# Designing a minibinder against a Spo0E family phosphatase

A methionine on a target helix stood out at this site, where side chains from two binder helices closed around it. The target was an aspartyl-phosphate phosphatase of the Spo0E family from a Bacillota bacterium, and the binder was a 78-residue miniprotein that met it through its second and fourth helices.

Target sequence: MPNMAANMLLQEMEGLRRELDRILEANPELLGSQQVYALSARLDNLITCYMRFMAKSPDKTLVITEHQAP

Starting binder sequence: MKKITVKDILDLFKDDFESEEEYEEAVERAAYDFGAENVEEFLNTELSENQVIAVYTFFEDFILLGKIRRKFLKKLAQ

Co-folded model of the target and the binder:
């Protein structure tokens, strides 16, 4: 069964993580800024939601992240 | 086939935590969010592939968030 909510969470989480990494790599001094803190807080919330969802469905595969074996 | 436990994932980050307190906080929060009965049971939990991703991402981000939070709070405490 497709899991659109988990898929959307994972995509947004990975996007925020990449954005944080990009900003901090280019601007390490922003590590304590409110802008970076706000992004990190949103990521924290998404991780919490994703963790709870995957705990309730321990053997389900993610719709997008499961790659097909050749 | 060997199954991956939460403890196996946590061990990948053992040198990345700022302090023992941060390590304990990370484990307690992860156990709570996962819905485990207690920390010991959580650490011994065998994970599916998708759960490995979730637990790994949790600890990775917890460490990053800790760095961000410490720096942010330090600025506010001036």
């Amino acid at each position: 069964m497709p899991n659109m909510a988990a898929n959307m969470l994972l995509q947004e989480m990975e996007g925020l993580r990449r954005e944080l990494d990009r900003i901090l790599e280019a601007n390490p001094e922003l590590l304590g800024s409110q802008q970076v803190y706000a992004l990190s807080a949103r990521l924290d919330n998404l991780i919490t939601c994703y963790m709870r969802f995957m705990a309730k469905s321990p053997d389900k595969t993610l719709v997008i992240t499961e790659h097909q074996a050749p | 086939m060997k199954k991956i436990t939460v403890k196996d994932i946590l061990d990948l980050f053992k040198d990345d935590f700022e302090s023992e307190e941060e390590y304990e906080e990370a484990v307690e929060r992860a156990a709570y969010d996962f819905g485990a009965e207690n920390v010991e049971e959580f650490l011994n939990t065998e994970l599916s592939e998708n759960q490995v991703i979730a637990v790994y991402t949790f600890f990775e981000d917890f460490i990053l968030l800790g760095k961000i939070r410490r720096k942010f709070l330090k600025k506010l405490a001036q």

All structures and changes in binding were computed, and none was measured. Each design was made from the parent sequence, meaning the best binder up to that point, and every replacement was in the binder.

## The fourth helix along the target surface

The first design put aspartate in place of Glu60, which formed a salt bridge with target Arg17, and leucine in place of Ile68, which lay against target Leu20, Val36, Tyr37 and Ser40. Predicted affinity fell sharply. No reliable bound arrangement emerged, so contacts could not explain why two conservative replacements cost so much in this parent sequence.

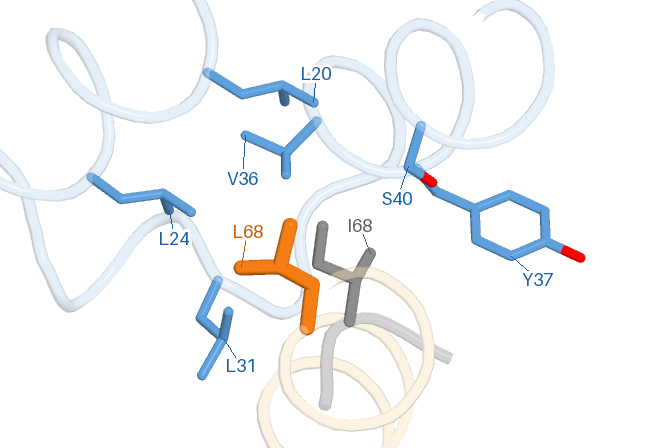
Leucine in place of Ile68, overlaid on the parent's pose near target Leu20, Val36, Tyr37 and Ser40, with the old side chain gray, the new one orange and target residues blue. Only one of the repeated predictions is pictured each time, with dashes for its possible hydrogen bonds; the text goes by what most predictions agree on, which may be fewer bonds.

Next came tryptophan in place of Phe58, whose ring rested on target Ile47 and Met51, and asparagine in place of Leu64, which only grazed target Arg17, Leu20, Asp21 and Leu24. The pair was computed to be strongly unfavorable, and the binder could not be placed with confidence. The larger ring may have crowded its patch, or the amide may have suited its surroundings poorly.

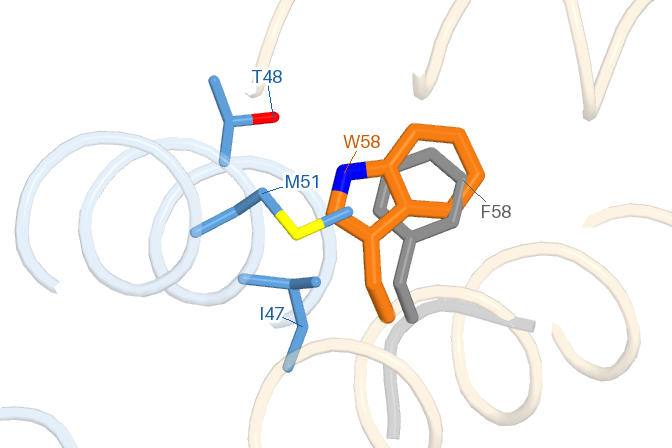
Tryptophan in place of Phe58, overlaid on the parent's pose beside target Ile47, Thr48 and Met51.

Histidine in place of Leu65, which touched target Ser40 and Asp44, was combined with phenylalanine in place of Ile68, in the patch around target Leu20 and Val36. By the model, this design was far less likely to bind. Its position on the target was uncertain, possibly because rigid rings fitted poorly where aliphatic side chains had been.

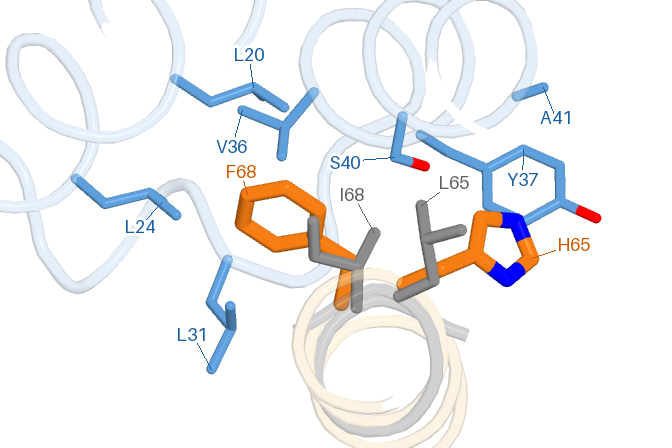
Phenylalanine in place of Ile68 and histidine in place of Leu65, overlaid on the parent's pose near target Leu20, Val36, Tyr37 and Ser40.

## Around target Met51 and Tyr37

Ala30, on the binder's second helix, lightly brushed target Met51, much as Leu64 brushed the stretch around target Arg17. Isoleucine in place of Ala30 with arginine in place of Leu64 was predicted to be highly deleterious. There was no dependable complex to inspect, though crowding near target Met51 and repulsion from target Arg17 were both plausible.

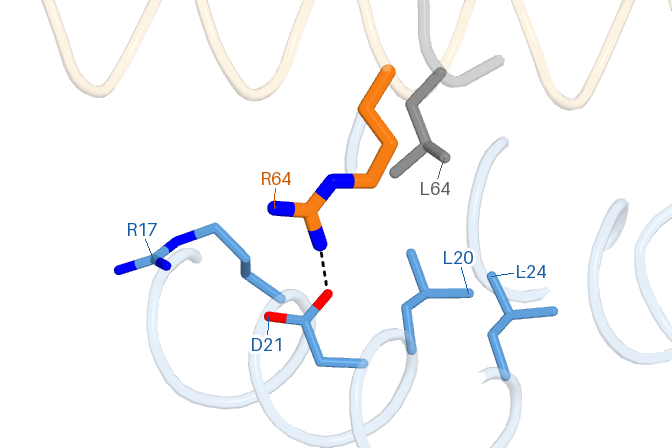
Arginine in place of Leu64, with target Arg17, Leu20, Asp21 and Leu24.

Another design carried tyrosine in place of Phe34, which covered target Met51 and Ala55, and phenylalanine in place of Arg69, which leaned on target Tyr37. A large drop in predicted affinity followed, with no trustworthy pose. Arginine can lie favorably against an aromatic ring, so its loss may have mattered, but the two replacements were not separated.

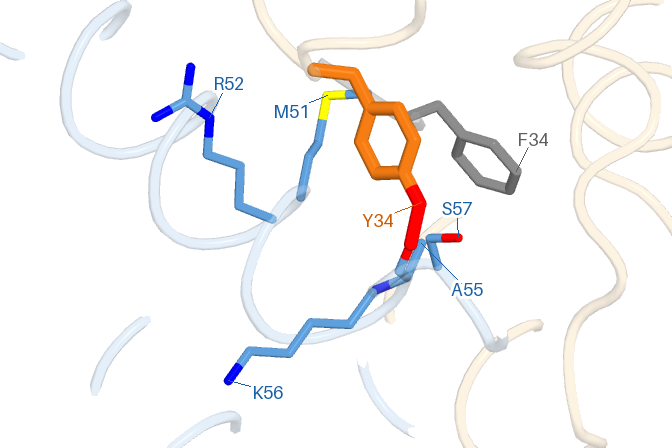
Tyrosine in place of Phe34, near target Met51, Arg52 and Ala55.

Leucine in place of Ile68 was then paired with tyrosine in place of Arg69, changing two neighbors that both touched target Tyr37. The computed effect was strongly unfavorable, and the binding geometry was unresolved. This design also removed the arginine, a possible common cause, although the leucine could have contributed.

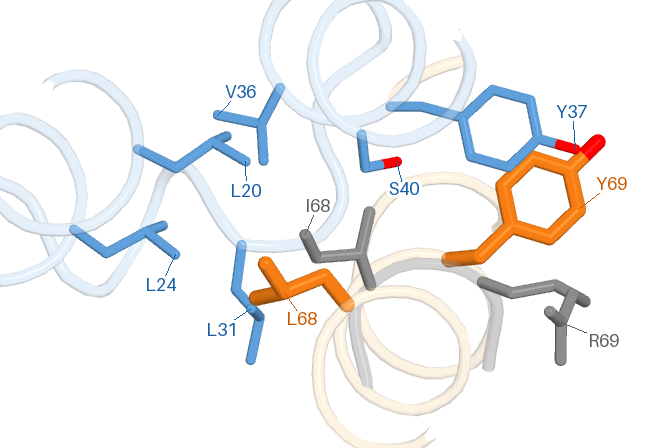
Leucine in place of Ile68 and tyrosine in place of Arg69, overlaid on the parent's pose near target Leu20, Val36, Tyr37 and Ser40.

Leucine went in place of Asp33, which hydrogen-bonded to target Thr48, touched target Met51 and formed a salt bridge with target Arg52. With it came tyrosine in place of Phe72, which lay on target Gly32, Gln34 and Tyr37. Predicted affinity rose, and this design became the parent sequence. Leu33 kept the same neighbors without the polar bonds, Tyr72 additionally reached target Ser33, and binder Arg29 lost its salt bridge to target Asp44. The tyrosine's wider contact may have outweighed those losses, but neither replacement was tested alone.

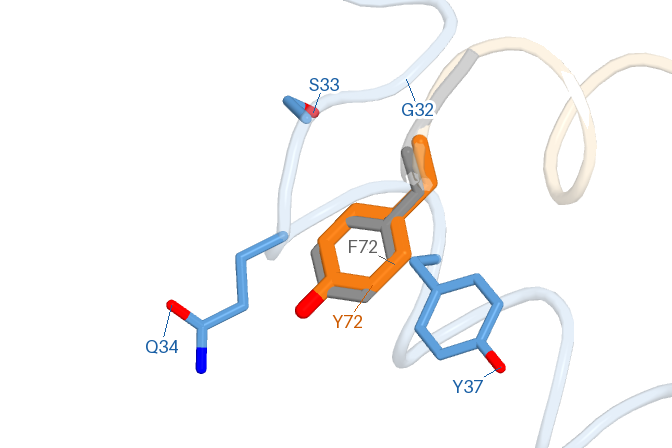
Tyrosine in place of Phe72, with target Gly32, Ser33, Gln34 and Tyr37.

## From the target's Leu31 loop to Asp44

Alanine in place of Leu64, which now rested on target Leu20, accompanied leucine in place of Lys71, which lay along target Leu31 and Gly32. The combination was predicted to be deleterious. Ala64 made no stable contact, Leu71 kept only target Leu31, and binder Asp61 lost touch with target Leu43. Reduced packing probably counted for more than the return of the salt bridge from binder Arg29.

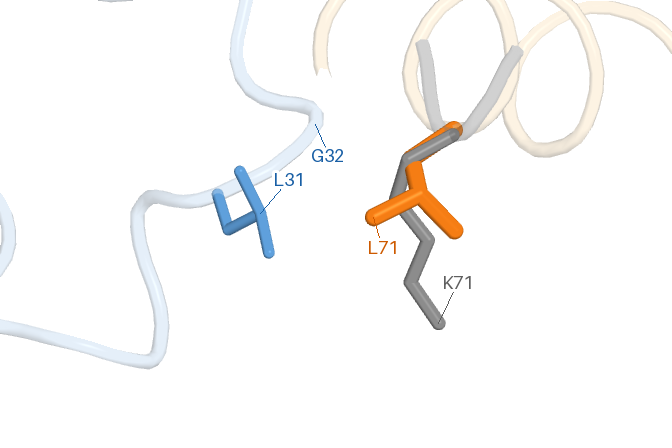
Leucine in place of Lys71 beside target Leu31 and Gly32, with the parent overlaid on the new pose.

Binder Asp61 formed a salt bridge with target Arg17 while sitting against target Leu43 and Ile47, and binder Leu65 met target Ser40 and Asp44. Leucine in place of Asp61 with isoleucine in place of Leu65 was computed to be favorable, and both were carried forward. Leu61 packed against the aspartate's former partners, while Ile65 added target Leu43. Elsewhere, binder Arg29 regained its salt bridge, Thr57 reached target Ile47 and Lys67 reached target Leu31, although Leu64 left target Leu20. Removing a charge from a largely nonpolar patch was a likely benefit, but the credit belonged to the pair.

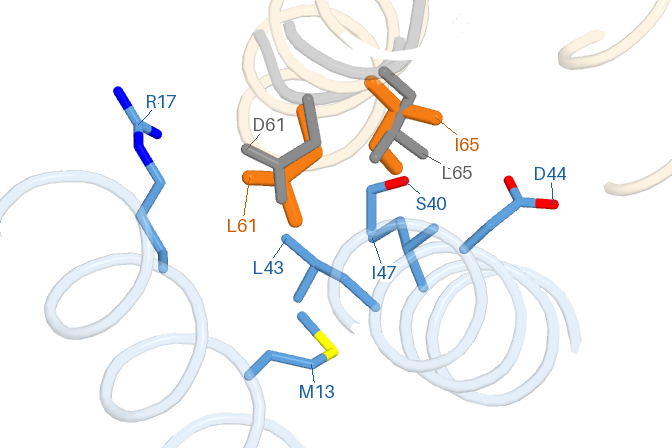
Leucine in place of Asp61 and isoleucine in place of Leu65, with target Met13, Arg17, Ser40, Leu43, Asp44 and Ile47.

The following design had alanine in place of Arg29, which bridged to target Asp44 and hydrogen-bonded to target Thr48, and valine in place of Leu64, by then against target Arg17. It was less likely to bind, by the model. Neither shorter side chain held a steady contact, suggesting that reach mattered at one or both positions.

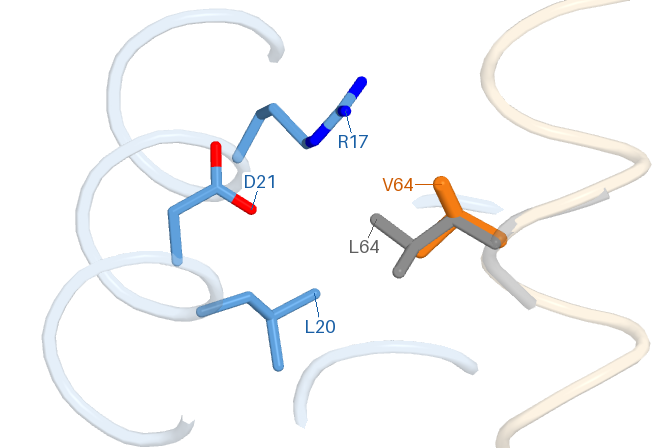
Valine in place of Leu64, near target Arg17, Leu20 and Asp21.

Tyrosine in place of Lys67, which touched target Leu31, was tried alone. The replacement was predicted to be beneficial and entered the parent sequence. Tyr67 lay on the same leucine, while binder Ile68 lost contact with target Tyr37 and binder Lys71 with target Gly32. A broad ring probably covered this nonpolar loop residue better than a flexible, charged chain had.

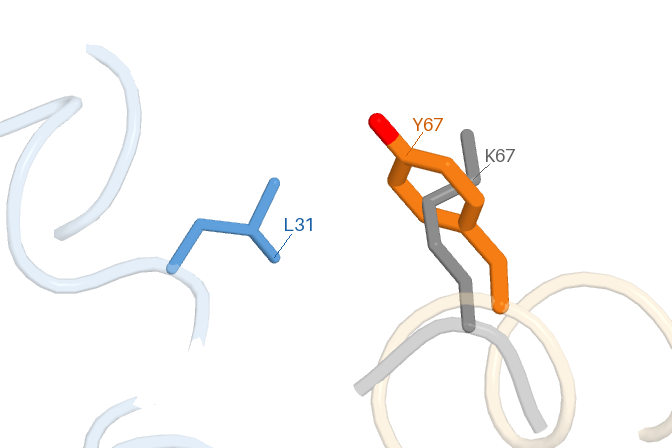
Tyrosine in place of Lys67, beside target Leu31.

## The rim of the interface

Near the start of the fourth helix, aspartate was put in place of Asn50, which touched target Met54 and hydrogen-bonded to target Asp59. Predicted affinity hardly moved, and the parent sequence was retained. Asp50 kept the methionine contact but lost the hydrogen bond, which apparently contributed little.

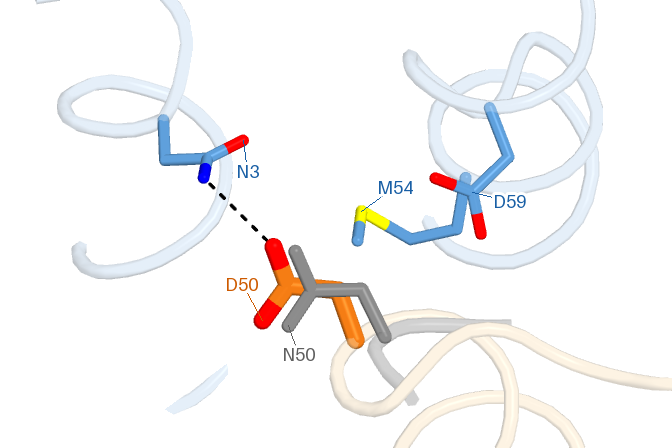
Aspartate in place of Asn50, with target Asn3, Met54 and Asp59.

Lysine in place of Leu64, a neighbor of target Arg17, was joined by leucine in place of Ile65, which contacted target Ser40, Leu43 and Asp44. This design was computed to be unfavorable. Lys64 formed a salt bridge with target Asp21, Leu65 kept the same partners, and binder Gln51 gained a hydrogen bond to the backbone of target Met54. These contacts did not explain the decline, though an exposed salt bridge may repay little of the cost of lost nonpolar packing.

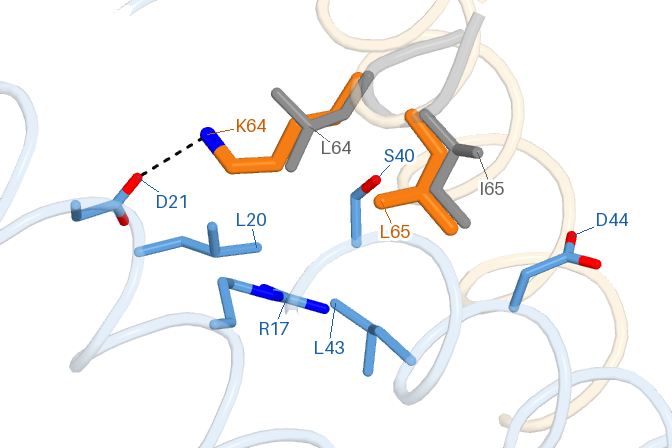
Leucine in place of Ile65 and lysine in place of Leu64, with target Arg17, Asp21, Ser40, Leu43 and Asp44.

A single replacement put proline in place of Arg69, the helical residue lying against target Tyr37. Predicted affinity fell steeply, and no convincing complex was obtained. Proline lacks the backbone hydrogen that a helix needs, so it may have distorted the fourth helix as well as removing the arginine's contact.

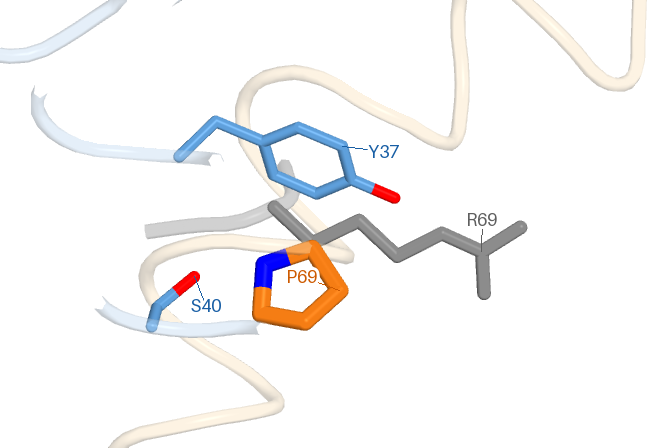
Proline in place of Arg69, overlaid on the parent's pose near target Tyr37 and Ser40.

## The target's arginines and nearby nonpolar patches

Aspartate returned in place of Leu33, which rested on target Thr48, Met51 and Arg52, together with aspartate in place of Glu60, the salt-bridge partner of target Arg17. By the model this design was more likely to bind, and it became the parent sequence. Asp33 recovered its hydrogen bond to target Thr48 and salt bridge to target Arg52, while Asp60 still paired with target Arg17. Binder Arg29 gained a hydrogen bond to the backbone of target Asp44, Leu61 reached target Met13, and Thr57 left target Ile47. The restored polar bonds were a plausible source of the gain. Asp60 had also been in the first design, so its effect may have depended on the surrounding sequence.

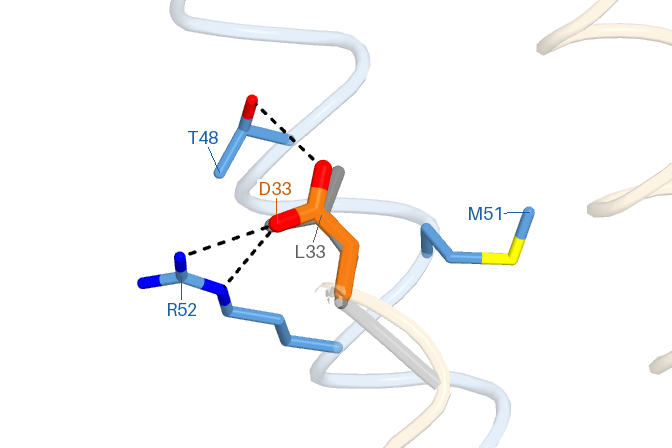
Aspartate in place of Leu33, with target Thr48, Met51 and Arg52.

Tyrosine in place of Phe34, over target Met51 and Ala55, was combined with leucine in place of Ile68, against target Leu20, Val36 and Ser40. The pair was predicted to be neutral and was not kept. Both new residues retained those partners, and binder Phe62 gained contact with target Ile47. The earlier losses involving these replacements therefore probably reflected their companion changes or a less forgiving parent sequence.

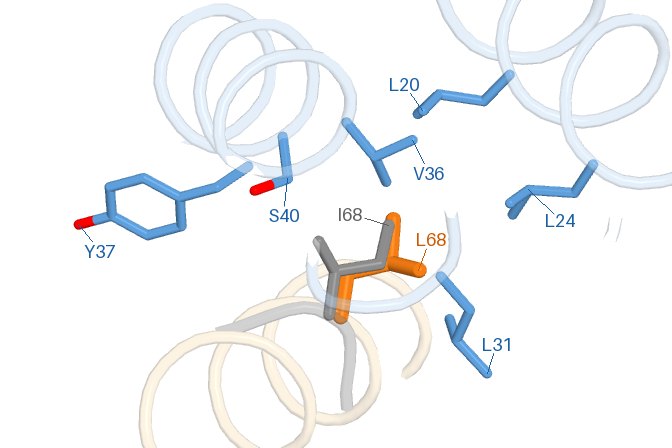
Leucine in place of Ile68, near target Leu20, Val36, Tyr37 and Ser40.

## The whole interface

The best design overall was the parent sequence carrying Asp60, Leu61, Ile65, Tyr67 and Tyr72, with Asp33 restored. Its predicted binding was far better than that of the start, and its interface was modelled with confidence.

Final binder sequence: MKKITVKDILDLFKDDFESEEEYEEAVERAAYDFGAENVEEFLNTELSENQVIAVYTFFDLFILIGYIRRKYLKKLAQ

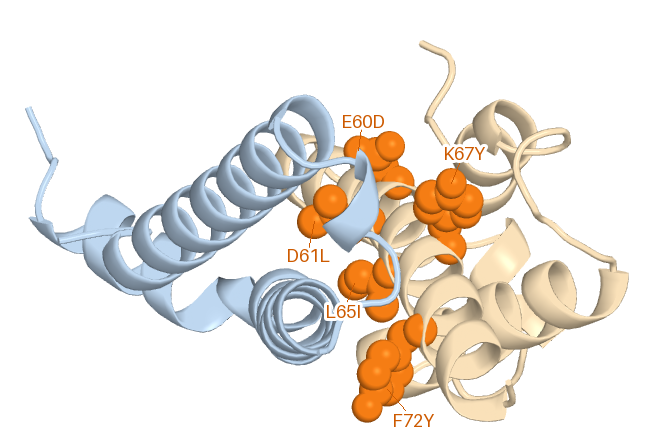
The final complex, with the target pale blue, the binder pale orange and side chains that differ from the start as orange spheres.

The predictions favored a nonpolar stripe along the binder's fourth helix: Phe58 on target Ile47 and Met51, Leu61 and Ile65 around target Leu43, and isoleucine or leucine at position 68 against target Leu20 and Val36. Tyrosine at binder positions 67 and 72 suited the target loop around Leu31, although only Tyr67 was tested alone, and an aromatic ring at position 34 covered target Met51. Complementary charges bordered this core, with binder Arg29 facing target Asp44, Asp33 facing target Arg52, and an acid at position 60 facing target Arg17.

The predictions also favored keeping binder Leu64 and Arg69, and avoiding proline at position 69, tryptophan at 58, rings at 65 and 68, and shorter side chains at 29 and 71. Apart from the proline, these cautions came from paired replacements and remained tentative for any single position.